# Side-chain swaps in a minibinder against a putative acetyltransferase

The target, a putative acetyltransferase from Hyphomicrobiales, or possibly one domain of it: MSFSFRPIAPSDRQLIEELVRAYYAFDGLTYDPSLHGPALDQLVKGDPAVKIWIVEADGTPAGYLILTIGFSMYYGGKDGFIDELFLKEQFRGSGGGAEIMHFADVQAKELGLAYLHLEVTETNTRARGIYERRGFAPTGHMLMSKRTAPD

The starting 68-residue minibinder: MILINPKTVMFKVKDPDGRERYFMIRLDGANSEKQKKYLDTDLKQLEKYKDSPEAKEAYEFVKKLLKK

In silico complex, binder last:
Amino acid sequence: MSFSFRPIAPSDRQLIEELVRAYYAFDGLTYDPSLHGPALDQLVKGDPAVKIWIVEADGTPAGYLILTIGFSMYYGGKDGFIDELFLKEQFRGSGGGAEIMHFADVQAKELGLAYLHLEVTETNTRARGIYERRGFAPTGHMLMSKRTAPD
Amino acid sequence: MILINPKTVMFKVKDPDGRERYFMIRLDGANSEKQKKYLDTDLKQLEKYKDSPEAKEAYEFVKKLLKK
């Protein structure tokens, strides 16, 4: 398979929604139009805190990568978080996951990121092994979240 | 050309609307008939960006790989 990566554009609004719905369905997550719709509207317009690319396989939209940009005092500079990474099932098994990770590394370098972060479930030992061979290390910290937006 | 590892490179190409697109090319594509088919697909995709010097560079690079 021939992979390419292009930045999202406003004309991709319907496409990215279809891809996100497919990922959430695959991973057992709930897509909430009242929450995720406005987020997608912002993503296609662009925001300095977030980068998103459409992944194409043989010229066909196959998935996406969302990278959030932050700053970490502890890690000493700008950092990136792989927020979402998805390939449709028919495009898996040809090394597509490794290709997206290669692309993320290129973007981290071009953006001047000191660190790149991701989350993996503790029980997913296969994914952990893959990420560790790519230089990711567990932090020993737990991610905790609280809603602060008005209803 | 961006060298990722001995088997993989990327080419940054400008779309007609001025946005940057990255193509991933596998250097060991002549190792099997399936990989040769993928390199042929790479050529077809790169033809869409003929006005880009980076796409021309990538195209010639892939052609050289296929001749092995």

The binder's third strand pairs with the backbone of target F3 and F5. Side chains from its sheet cover a target helix bearing E99, H102, F103, V106 and E110, while its first helix meets target M1, S2 and D58.

All structures and effects on binding here are computed, not measured. Each step alters the baseline, the best design so far. Residues belong to the binder unless marked as the target's.

## T41E

What does glutamate do at position 41 in the first helix? The swap is expected to enhance affinity, and it enters the baseline. T41 rests against target D58; E41 keeps that contact and also reaches target S2. Elsewhere, R26 and Q45 gain hydrogen bonds to the backbone of target M1 and D58, respectively. These additions may outweigh the repulsion between neighboring acids.

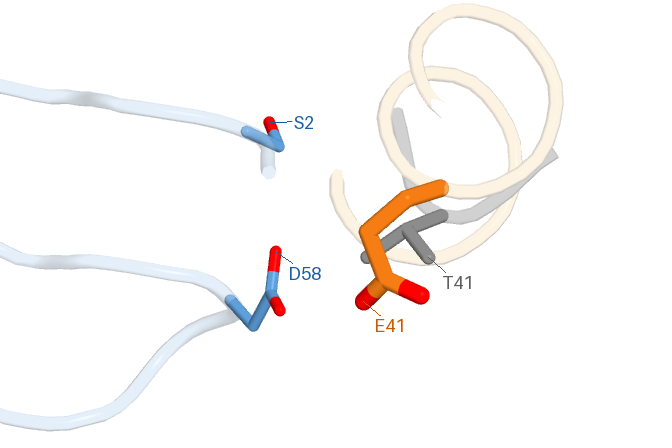
T41E beside target S2 and D58, with the old side chain gray, the new one orange and target residues blue. Here and below, any dashes link polar atoms that lie close in one sampled model; a bond that most other predictions lack is treated as absent in the text.

## V4 and L24: I4V/M24L

How do these conservative swaps in the sheet fare? The pair is predicted to bind better and is carried forward. The smaller V4 touches target H102 but no longer target V106. L24 preserves the backbone pairing with target F3 and contact with target E99 and H102, while leaving target F5. These losses do not explain the gain, and neither swap can be credited alone.

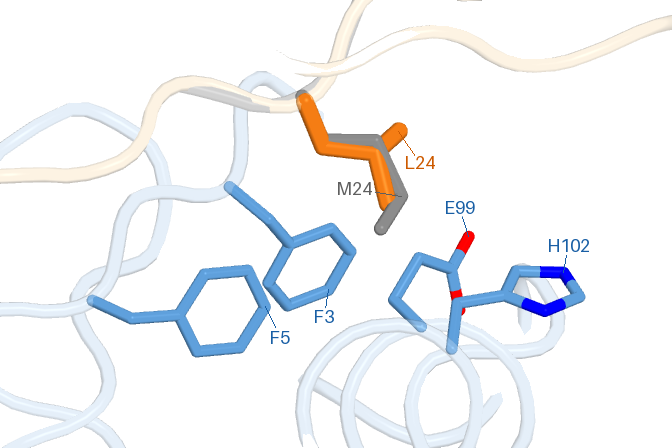
M24L with target F3, F5, E99 and H102.

## Y22I/R26I

Can isoleucine serve at both of these third-strand positions? The combination is predicted to be very harmful and is dropped. Y22 lies against target F5, F103 and V106 and hydrogen-bonds to target E110, while R26 forms a salt bridge with target E99. Isoleucine offers neither an aromatic ring nor a polar group, which may matter, but the variant cannot be placed reliably on the target.

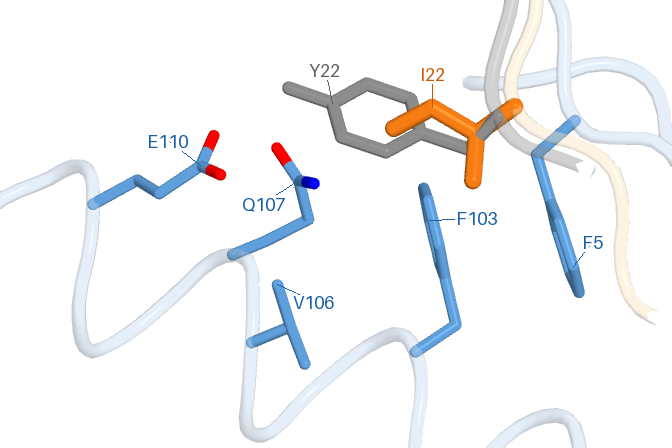
Y22I with target F5, F103, V106, Q107 and E110.

## V4Q/M10I

What follows from a polar residue at position 4 and a branched one at 10? Together they are expected to reduce affinity sharply, so the baseline stands. Q4 loses valine's contact with target H102. M10 touches target H102, F103 and V106, whereas I10 misses the phenylalanine. Poorer coverage of the target helix is a plausible cause, despite a new hydrogen bond from T8 to target H102.

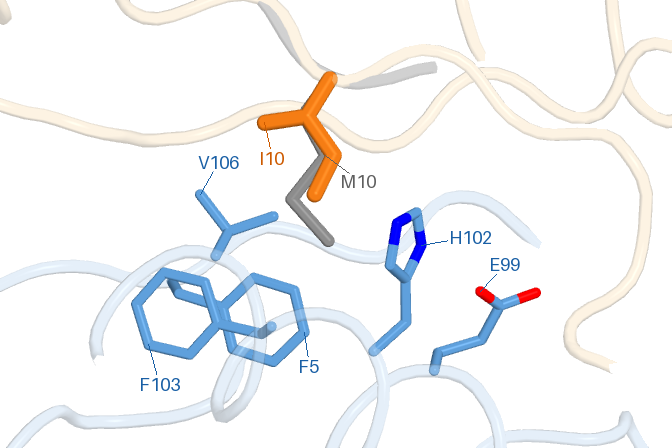
M10I with target F5, E99, H102, F103 and V106.

## E20Q/R21W

What if these adjacent third-strand residues lose their charges? The variant is predicted to bind far worse and is set aside. Position 20 only grazes the target either way. R21 hydrogen-bonds to target S4 and forms a salt bridge with target E56; tryptophan simply leans on target R6 and P7. Losing the polar links probably costs more than is saved by removing a positive charge near target R6.

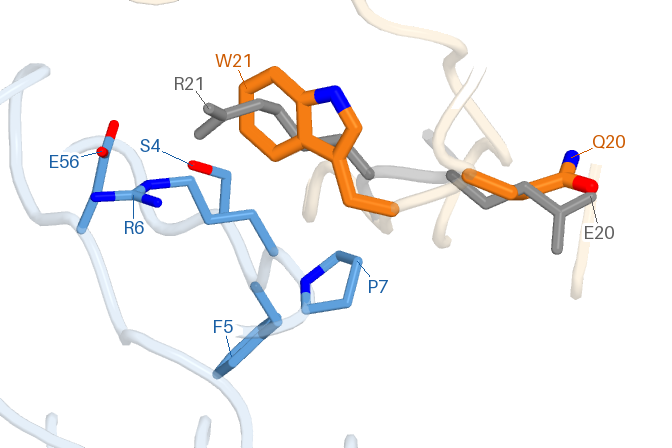
E20Q/R21W with target S4, F5, R6, P7 and E56.

## M10H/Y22F

Do histidine and phenylalanine suit the face of the target helix? This step is predicted to be highly harmful and is not kept. Histidine is stiffer and more polar than M10, and phenylalanine lacks the hydroxyl that Y22 offers target E110. Either could matter, but no trustworthy bound arrangement emerges to show new contacts.

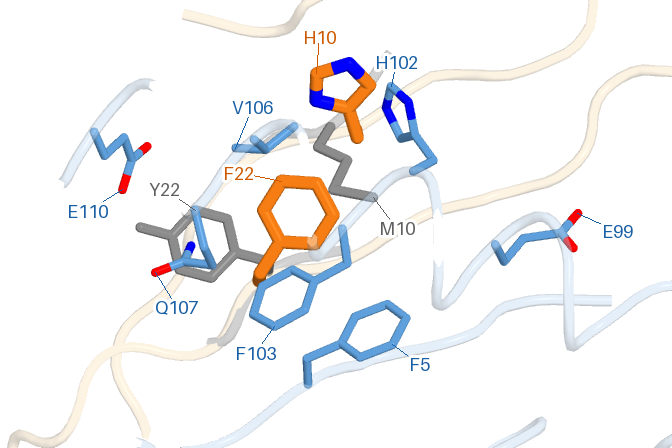
M10H/Y22F with target F5, E99, H102, F103, V106, Q107 and E110.

## Q45N

What happens when this helix amide is shortened by one carbon? The swap is expected to reduce affinity greatly, so Q45 stays. Glutamine hydrogen-bonds to the backbone of target D58 and G59, a loop that asparagine seems too short to reach. N45 makes no lasting contact, and E41 also loses touch with target S2 and D58.

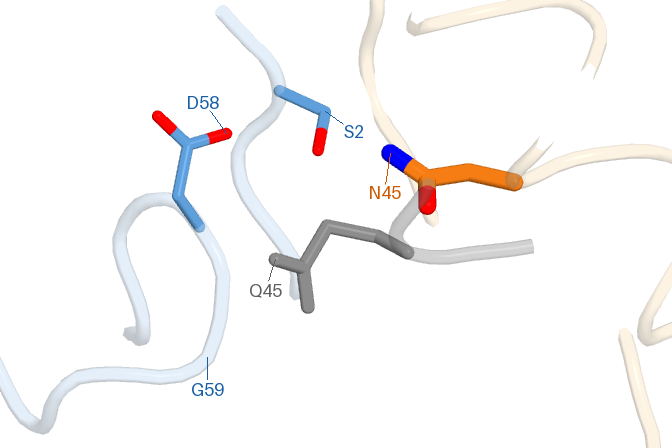
Q45N with target S2, D58 and G59.

## M10I/E41K

How does isoleucine at 10 fare alongside a charge reversal at 41? The design is predicted to bind worse, leaving the baseline unchanged. K41 gains a salt bridge with target D58 but leaves target S2, and I10 retains only target V106. The attractive charge pair apparently fails to offset the lost packing.

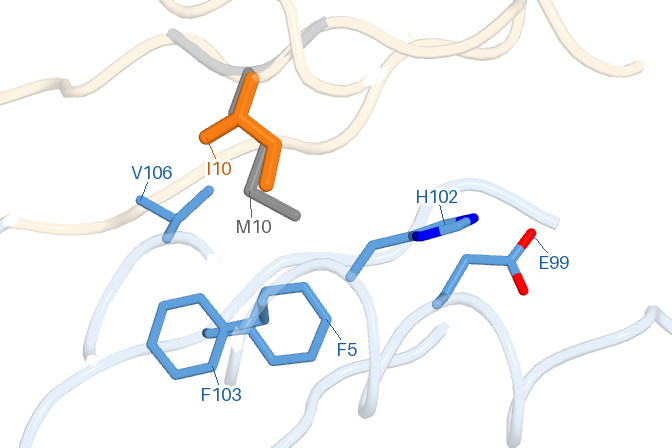
M10I with target F5, E99, H102, F103 and V106.

## T8I/D42T

What comes of isoleucine at 8 in the second strand and threonine at 42 in the helix? The pair is predicted to be helpful and joins the baseline. I8 settles against target H102, which T8 only brushes, and T42 preserves aspartate's hydrogen bond to target S2. L24 gains contact with target F5, and Y38 replaces E41 against target S2. Added nonpolar packing may explain the result, though neither swap is tested alone.

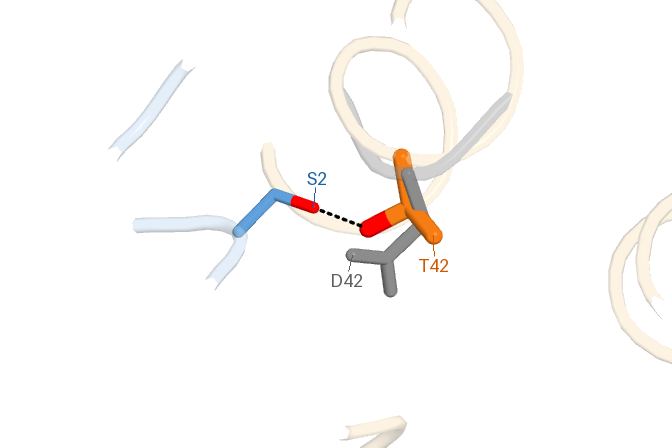
D42T with target S2.

## M10I

What does M10I do by itself? It is expected to reduce affinity, and methionine stays. I10 holds target V106 but loses target H102 and F103, while Y22 slips off target V106. Methionine's long, flexible chain seems to span this helix surface in a way that branched isoleucine cannot.

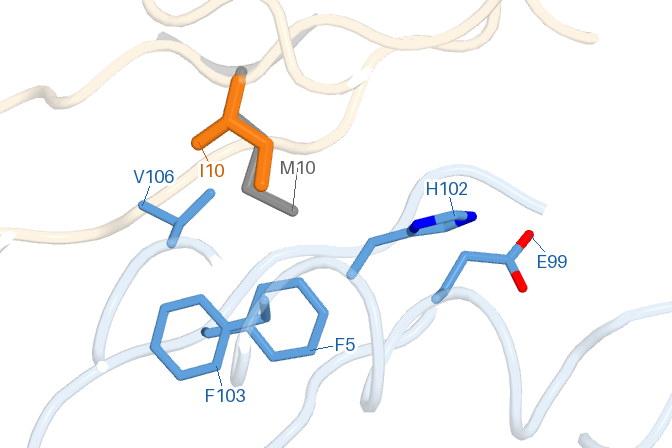
M10I with target F5, E99, H102, F103 and V106.

## N5I

Does a hydrophobic residue suit position 5 in the first strand? The variant is predicted to bind much worse and is discarded. N5 scarcely meets target H102, while I5 sits against it. The contacts do not account for this outcome.

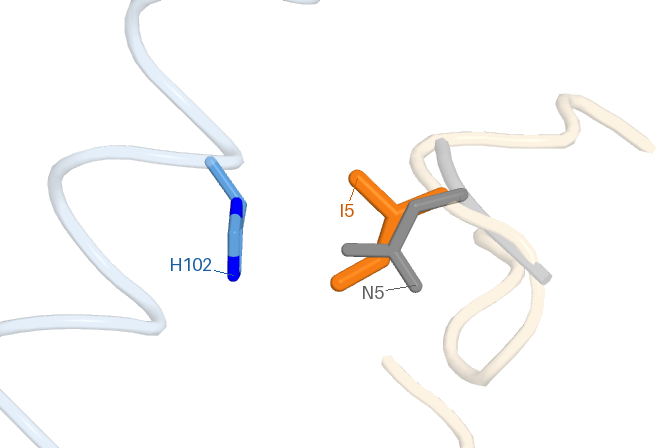
N5I with target H102.

## R21Y/R26K

What if these arginines become tyrosine and lysine? The swaps are expected to reduce affinity steeply, and neither is kept. K26 forms a salt bridge with target E99, whereas R26 has no stable contact in the current baseline. Y21 touches target R6 but gives up the bonds to target S4 and E56, the likelier source of the damage.

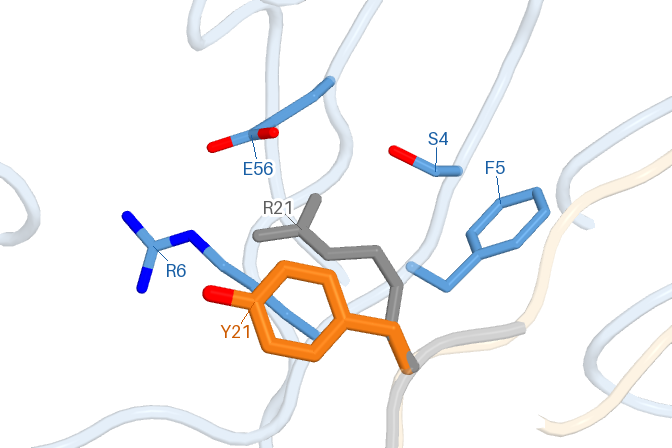
R21Y with target S4, F5, R6 and E56.

## Y38E/K68Q

How do an acid in the helix and a neutral last residue fare? They are predicted to be harmless but bring no clear gain, so the baseline holds. Y38 lies against target M1 and S2; E38 touches only the methionine and hydrogen-bonds to its backbone. E41 regains target S2 as Q45 loses target D58, so the changes may cancel. Position 68 has no steady contact either way.

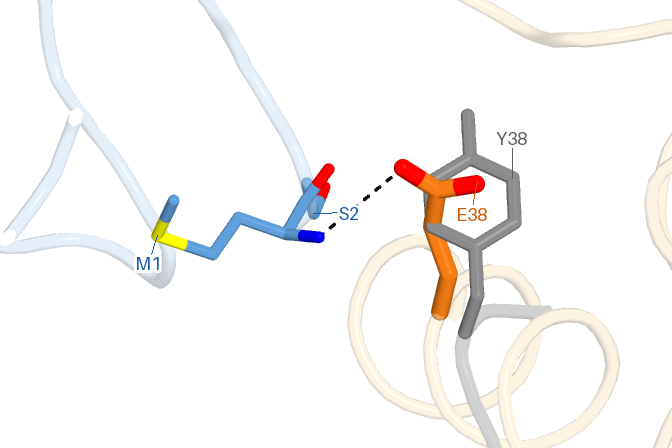
Y38E with target M1 and S2.

## R21Y

What does tyrosine at 21 do with R26 left in place? Alone, it is predicted to be very harmful, and R21 remains. The bonds to target S4 and E56 vanish again, and R19 loses contact with target P7. As with tryptophan, a ring against target R6 appears to be a poor substitute for arginine's reach and charge.

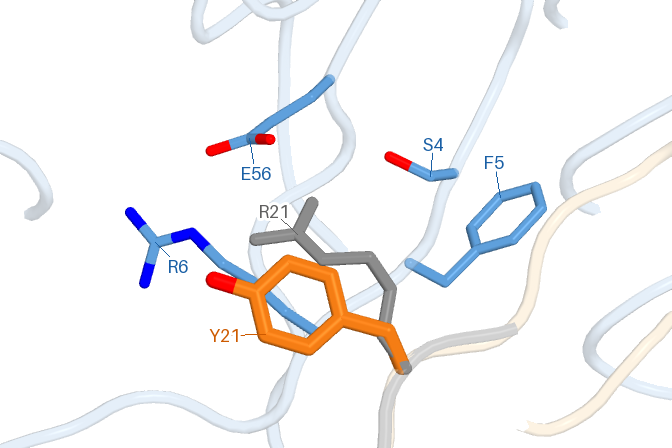
R21Y with target S4, F5, R6 and E56.

## G29A/Y38E

What happens when Y38E comes with a loop alanine? The design is predicted to bind about as well as the baseline, which is retained. Neither glycine nor alanine at 29 steadily engages the target. E38 again trades packing against target S2 for a hydrogen bond to the backbone of target M1.

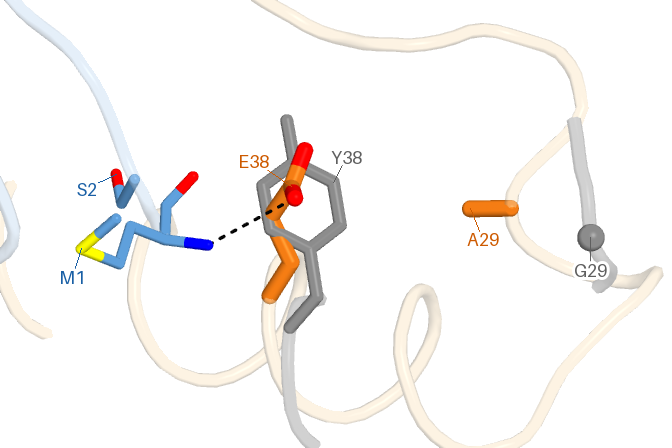
G29A/Y38E with target M1 and S2.

## Y38E

And Y38E on its own? Affinity is expected to stay about level, and Y38 is kept. The bond to target M1 and the shifts at E41 and Q45 recur, suggesting that they stem from Y38E and that K68Q and G29A contribute little.

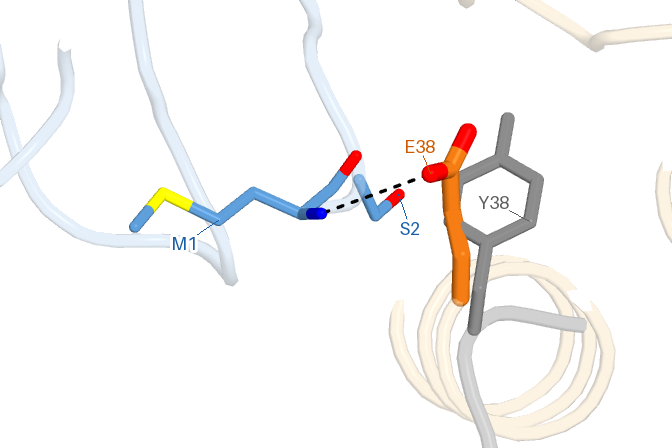
Y38E with target M1 and S2.

## T42E/Q45A

What results from lengthening one helix side chain and trimming another? The pair is predicted to bind far worse and is not adopted. E42 keeps the hydrogen bond to target S2 and adds packing there, but A45 cannot bond to target D58 and G59. V4 and M10 also lose target H102. The parallel with Q45N points to position 45, although T42E may contribute.

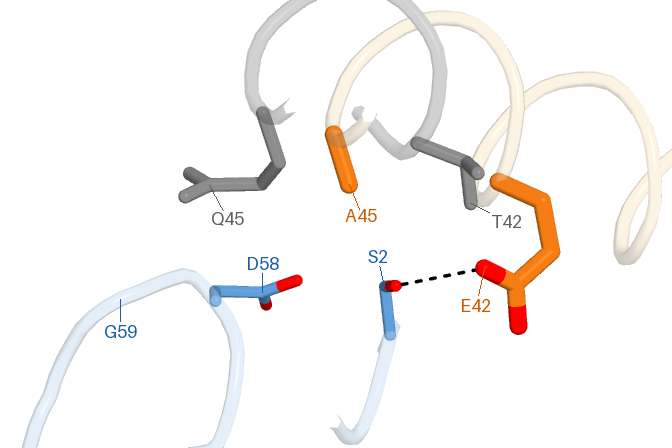
T42E/Q45A with target S2, D58 and G59.

## I4V/T8I/M24L/T41E/D42T

The best design overall carries these swaps. It is predicted to bind far better than the start, with a confidently modelled interface.

Its sequence: MILVNPKIVMFKVKDPDGRERYFLIRLDGANSEKQKKYLDETLKQLEKYKDSPEAKEAYEFVKKLLKK

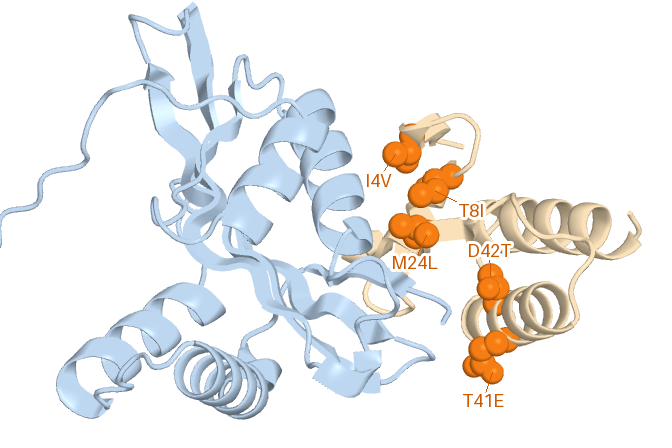
The final complex, with the target pale blue, the binder pale orange and side chains that differ from the start as orange spheres.

## What this target wants

The predictions favor a strand that pairs with target F3 and F5 through binder positions 24 and 22, backed by nonpolar cover for target H102, F103 and V106. I2, V4, I8, a flexible M10 and the ring of Y22 supply that cover, though Y22 is only ever changed alongside another residue.

Around this patch, they favor polar side chains of suitable reach: R21 for target S4 and E56, Q45 for the backbone of target D58 and G59, and T42 for target S2. K12 pairs with target E110 but is untested, and position 38 accepts tyrosine or glutamate.

The swaps to avoid, by these predictions, are aromatics at 21, shorter side chains at 45, and isoleucine at 5 or 10. A new salt bridge elsewhere does not rescue the designs that give up M10 or R21.